Biochemist: The target is an Xcc1710-like domain-containing protein from Gammaproteobacteria.

Target sequence: MNFSLADSADGFNIQAFEPGEIRINERIFTRNLILTPEKLLEDWPAEDVASLQDTHFEAILELAPDILLLGTGERQIFPSAACYANLMSRRIGIEIMDTAAACRTYNILAAEDRRVAAALLLR

Starting nanobody, numbered sequentially along the chain: QVQLQESGGGLVQPGGSLRLSCAASGFTISGYTMSWVRQAPEKGLEWVSTIEGHGGLIYYKDSVKGRFTVSRDNAKNTLYLQMNSLKPEDAAQYYCARLRGWAPPSDTSAIRLRGQGTQVTVSS

This is the structural model for those sequences.
Amino acid sequence: MNFSLADSADGFNIQAFEPGEIRINERIFTRNLILTPEKLLEDWPAEDVASLQDTHFEAILELAPDILLLGTGERQIFPSAACYANLMSRRIGIEIMDTAAACRTYNILAAEDRRVAAALLLR
Amino acid sequence: QVQLQESGGGLVQPGGSLRLSCAASGFTISGYTMSWVRQAPEKGLEWVSTIEGHGGLIYYKDSVKGRFTVSRDNAKNTLYLQMNSLKPEDAAQYYCARLRGWAPPSDTSAIRLRGQGTQVTVSS
């Protein structure tokens, strides 16, 4: 997996979100992605909540955040617990919410210096 | 009104033990990466130990591994450093610190908050 590194002291910040489109550090992204304040994975292959598998969270296991925010699109949709069971075994907290809420929560937690990652389905 | 307050320092003989405490107010320590660092006179900050937030992974400087134990009590919002088999080179002002969440565990340049410290003196 190829992460882009943040080029500023403030890290990756979510500036705007609407279904299908997210603006991060003055760039527009239209594909599902994972980010932390230091790293961005813009080729996250997850399609939707129904198709999530444990392999979609391998990047999260590598990043090892304290908390993962899973943005499930326009609505909160709970995936099968099997797909994130390995995160729980590593004591990675997971919070599942609609993607707009995940974007707002990510900015708050990142500004509080928390070890947060967000995995975002844009639709 | 976010702060950290260290206590438990003192004078001890070589081979002795001390337990340092760090009370946090204004935030919940279990949500943050917390470290113990120390500073001897006329020296820079030296990393000692780190405990990560919810994951709880713990890291030690090699020279203290097996002698020092970091722990936290979430009900008291307090971080501890149990120091056993103390040596003269352990004498320093000890600080607890909150790090930037994605900082490497030993990176003293990533400290975002620290207390006033507590003095540990080791003398024969």

Structural biologist: All the structures and binding effects we discuss are predicted by computation, and none is measured at the bench.

Biochemist: The first step is Gly101Glu, in the binder's CDR3. What happens?

Structural biologist: Predicted affinity falls sharply. Gly101 uses its backbone to hydrogen bond with the target's Asp113 and Arg115. The variant has no reliable pose, but such a close approach probably leaves little room for a side chain, especially an acidic one beside Asp113. The starting design remains the template, the best so far, on which each edit is made.

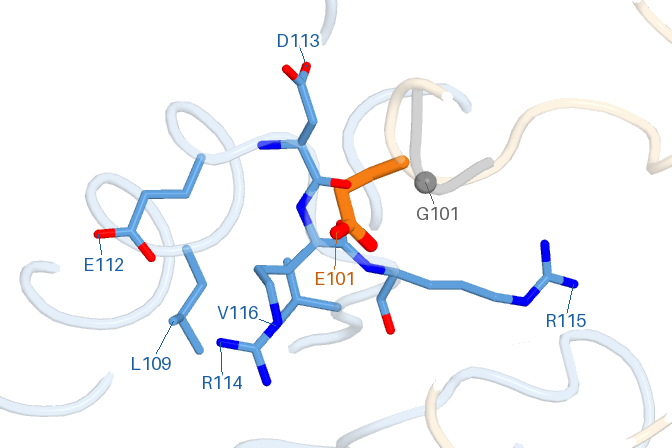
Gly101Glu laid onto the template's pose, with the old residue gray, the new one orange and target residues blue, including Asp113, Arg114 and Arg115. The close-ups each come from a single predicted structure, whose polar contacts are dashed; the text follows the consensus of the predictions, so the two can differ.

Biochemist: What about its neighbor, with Trp102Phe?

Structural biologist: That is expected to hurt. Trp102 nestles among the target's Thr36, Pro37, Glu38, Leu63, Pro65, Arg115 and Val116, and hydrogen bonds to the Val116 backbone. Phenylalanine is smaller and lacks the ring NH, which may explain the loss, though the variant's placement is uncertain.

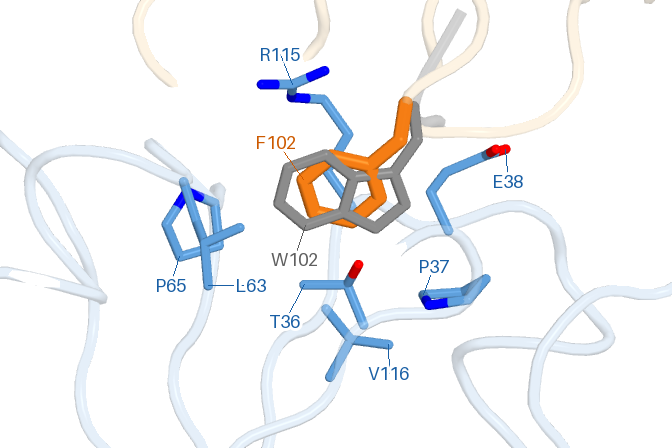
Trp102Phe among target residues including Pro37, Leu63, Pro65 and Val116.

Biochemist: And Arg98Thr, near the base of CDR3?

Structural biologist: The modelled interaction gets much weaker. Arg98 only grazes the target's Asp113, and the variant cannot be placed with confidence, so the contacts don't explain so large an effect. The arginine may support the loop's shape.

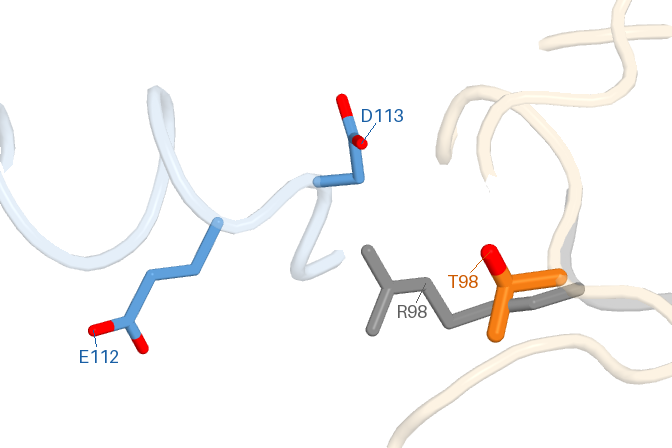
Arg98Thr with the target's Glu112 and Asp113.

Biochemist: How does Arg112His fare, at the other end of that loop?

Structural biologist: It is predicted to weaken binding. The binder's Arg112 lies against the target's Asp113 and forms a salt bridge with it. The new geometry is unclear, but a shorter, mostly neutral histidine would be unlikely to keep that pairing.

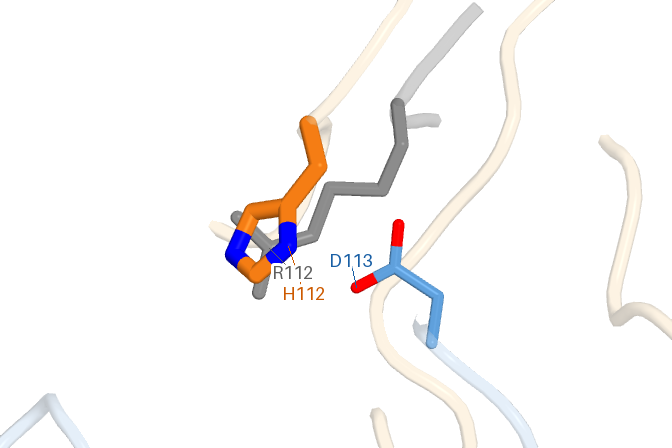
Arg112His beside the target's Asp113.

Biochemist: What does Arg100Glu do, also in CDR3?

Structural biologist: It is expected to hurt badly. Arg100 makes a salt bridge with the target's Glu38. No trustworthy pose emerges for the variant, but reversing the charge presumably turns attraction into repulsion.

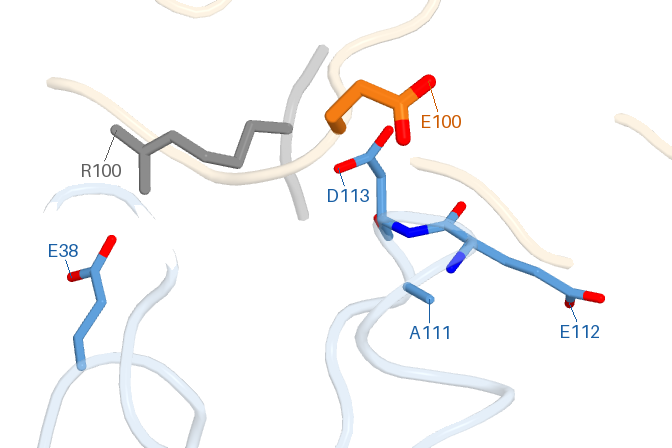
Arg100Glu laid onto the template's pose, with the target's Glu38, Glu112 and Asp113.

Biochemist: Over in CDR2, what comes of Gly55Asp?

Structural biologist: Predicted affinity is essentially unchanged, so the template stays. Gly55 brushes the target's Asp66, Arg90 and Arg91, while the aspartate only skims Arg91. The binder's Gly53 also loses its backbone hydrogen bond to Asp66, at no evident net cost.

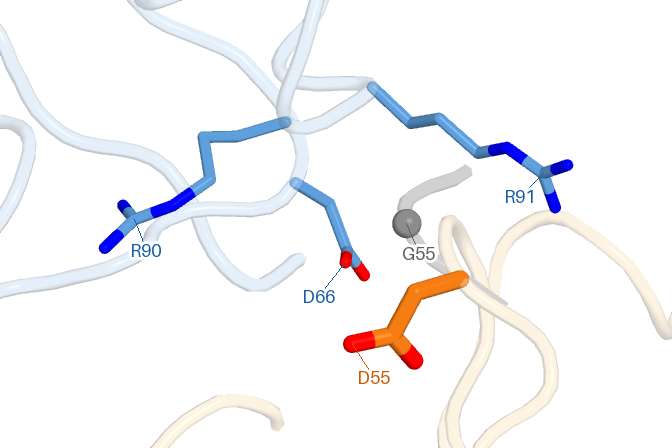
Gly55Asp near the target's Asp66, Arg90 and Arg91.

Biochemist: And Gly55Arg, at the same position?

Structural biologist: The modelled interaction gets stronger, and this variant becomes the template. Where glycine made only glancing contact, Arg55 rests against the target's Ala64 and Arg91 and forms backbone hydrogen bonds to Asp66 and Arg91. The binder's Tyr32 also gains contact with the target's Glu112. Arginine's reach seems to add enough packing to outweigh the like charge of the target's Arg115 nearby.

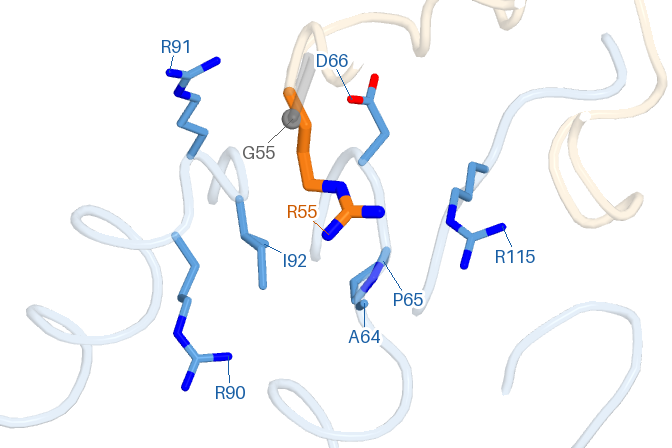
Gly55Arg with target residues including Ala64, Asp66, Arg91 and Arg115.

Biochemist: Back in CDR3, what is the effect of Leu99Ile?

Structural biologist: Predicted affinity rises, and Ile99 joins Arg55 in the template. Both leucine and isoleucine scarcely reach the target's Asp113, so direct contacts don't account for it. Elsewhere, the binder's His54 now meets the target's Gly93. A side chain that branches nearer the backbone might settle the loop differently, but that is conjecture.

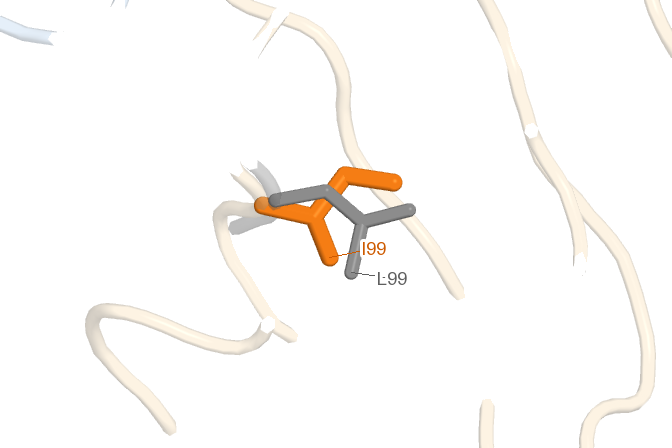
Leu99Ile, with no target residue close enough to be drawn.

Biochemist: What does Trp102Phe do on this template?

Structural biologist: It is predicted to weaken binding greatly. Phenylalanine occupies much the same patch of the target, but loses contact with Leu63 and the hydrogen bond to the Val116 backbone. Across the binder, Tyr32 loses a hydrogen bond to the target's Glu112, His54 leaves Gly93 and Arg55 leaves Ala64. New salt bridges, from the binder's Glu52 to Arg115 and from its Arg98 to Asp113, do not compensate. Both templates suggest that this site favors tryptophan's broad ring and hydrogen bond donor.

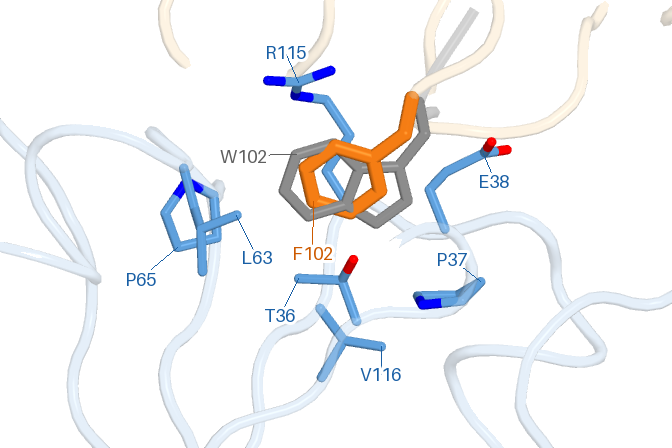
Trp102Phe with target residues including Thr36, Leu63, Arg115 and Val116.

Biochemist: Turning to CDR1, how about Tyr32Gly?

Structural biologist: Predicted affinity falls. Tyr32 hydrogen bonds to the target's Glu112 and lies against both Glu112 and Arg114, whereas glycine keeps no consistent contact. The binder's Arg55 also loses touch with the target's Ile92, although Arg98 again pairs with Asp113. Removing the ring and its hydroxyl is the likely cost.

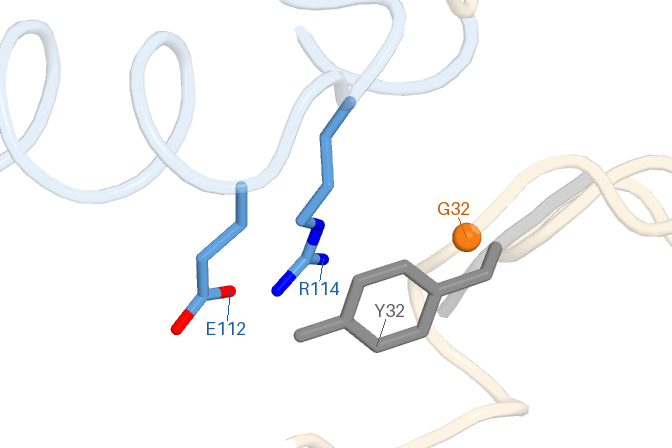
Tyr32Gly beside the target's Glu112 and Arg114.

Biochemist: And Gly31Leu, next door?

Structural biologist: The modelled interaction holds about steady, and the edit is not carried forward. The backbone hydrogen bond to the target's Arg114 survives, and leucine adds packing against that residue. Meanwhile, the binder's His54 and Arg55 lose their respective contacts with Gly93 and Ile92, so gains and losses may cancel.

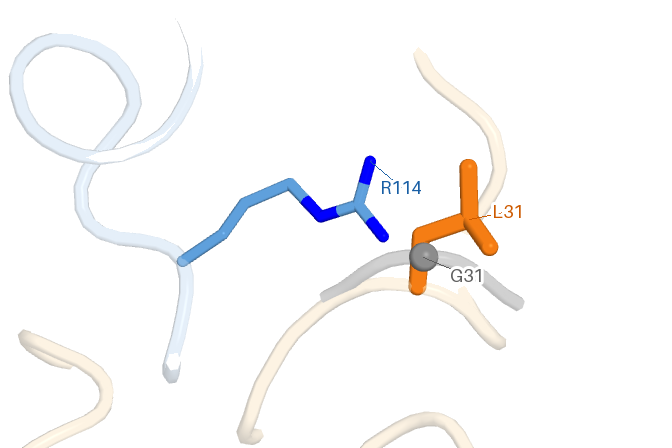
Gly31Leu next to the target's Arg114.

Biochemist: What happens with Gly53His, in CDR2?

Structural biologist: Predicted affinity falls steeply. Histidine presses against the target's Asp66, which glycine hardly reaches. However, the binder's Arg55 loses its backbone hydrogen bond to Asp66 and its contact with Ala64, and His54 parts from Gly93. The salt bridge from the binder's Arg98 to Asp113 appears without rescuing the variant. Added bulk here seems to dislodge the neighboring residues, so a new contact can cost more than it brings.

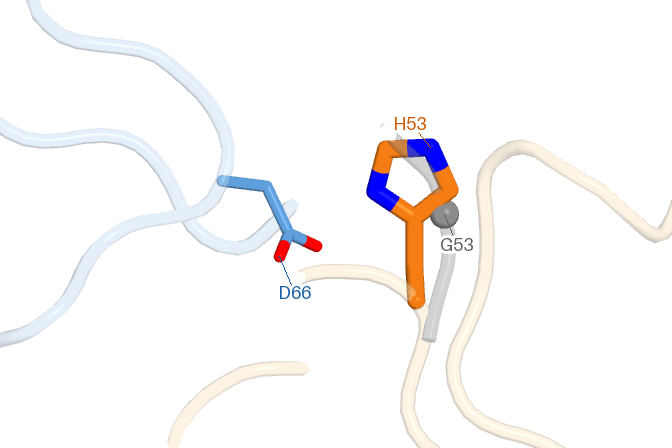
Gly53His with the target's Asp66.

Biochemist: Further along CDR2, what about Leu57Tyr?

Structural biologist: That is predicted to strengthen binding, and the template takes it on. Leucine has no lasting contact with the target, but tyrosine hydrogen bonds to the backbone of Arg90 and leans against Arg91. An aromatic ring is a good partner for arginine, and the hydroxyl offers a bond that leucine cannot make, which plausibly explains the gain.

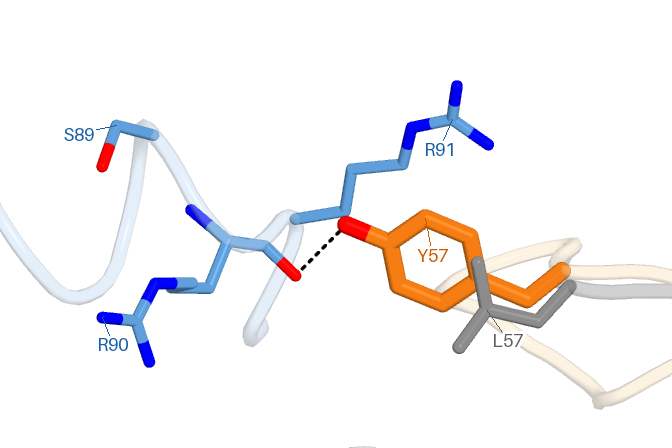
Leu57Tyr near the target's Ser89, Arg90 and Arg91.

Biochemist: How does Tyr57Arg compare?

Structural biologist: The modelled interaction gets weaker, so tyrosine stays. The hydrogen bond to the target's Arg90 and the packing against Arg91 both disappear, and arginine finds no stable partner. Its positive charge may keep it away from those target arginines.

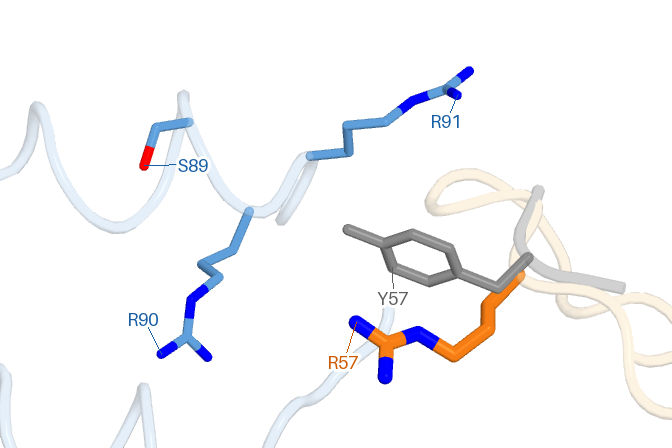
Tyr57Arg near the target's Ser89, Arg90 and Arg91.

Biochemist: And Gly56Leu, in the same loop?

Structural biologist: It is expected to hurt a great deal. Like glycine, leucine makes only slight contact with the target's Arg91, but its neighbors change. The binder's Tyr57 loses its hydrogen bond to Arg90, and Arg55 loses contact with Ile92. In exchange, His54 meets the target's Asp66 and Arg55 hydrogen bonds to the Ala64 backbone. Glycine may permit a turn that leucine distorts.

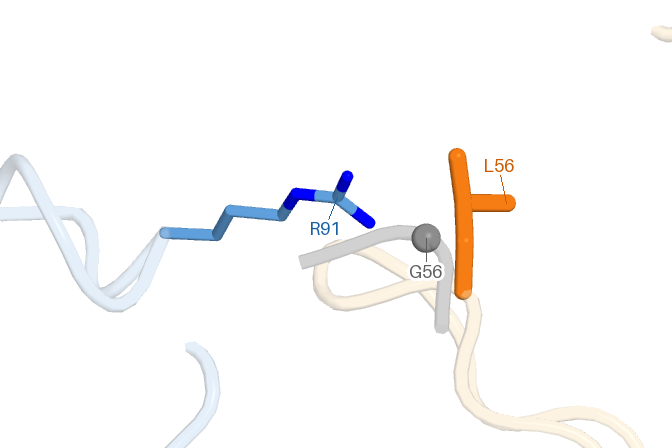
Gly56Leu beside the target's Arg91.

Biochemist: Which design comes out best overall?

Structural biologist: The one carrying Gly55Arg, Leu57Tyr and Leu99Ile. Its predicted binding is far stronger than that of the starting design, and its interface is modelled with confidence.

Final sequence: QVQLQESGGGLVQPGGSLRLSCAASGFTISGYTMSWVRQAPEKGLEWVSTIEGHRGYIYYKDSVKGRFTVSRDNAKNTLYLQMNSLKPEDAAQYYCARIRGWAPPSDTSAIRLRGQGTQVTVSS

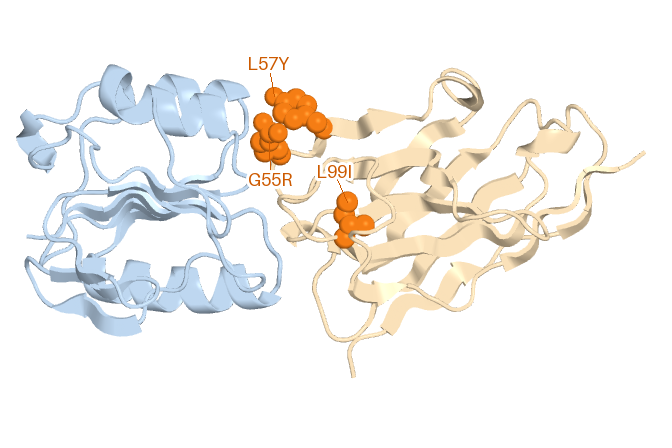
The whole final complex, with the target pale blue, the binder pale orange and the side chains of Arg55, Tyr57 and Ile99 as orange spheres.

Biochemist: So what does this target want from a binder?

Structural biologist: In CDR3, the predictions favor tryptophan at 102, covering the target patch around Pro37, Leu63 and Pro65 while bonding to the Val116 backbone. They favor glycine at 101 for close backbone pairing, and arginines at 100 and 112 opposite the target's Glu38 and Asp113. Arg98 and Ile99 are preferred too, despite having little direct contact.

In CDR2, they favor a long arginine at 55, lying along the target's Asp66, Arg91 and Ile92, and tyrosine at 57, engaging Arg90 and Arg91. In CDR1, Tyr32 supplies a ring and a hydrogen bond against the target's Glu112, while position 31 bonds through its backbone and tolerates leucine.

The predictions argue against glutamate at binder positions 100 and 101, arginine at 57, and trimming the side chains at 32, 98, 102 or 112. They also favor keeping Gly53 and Gly56, where bulk appears to disturb the contacts that their neighbors make.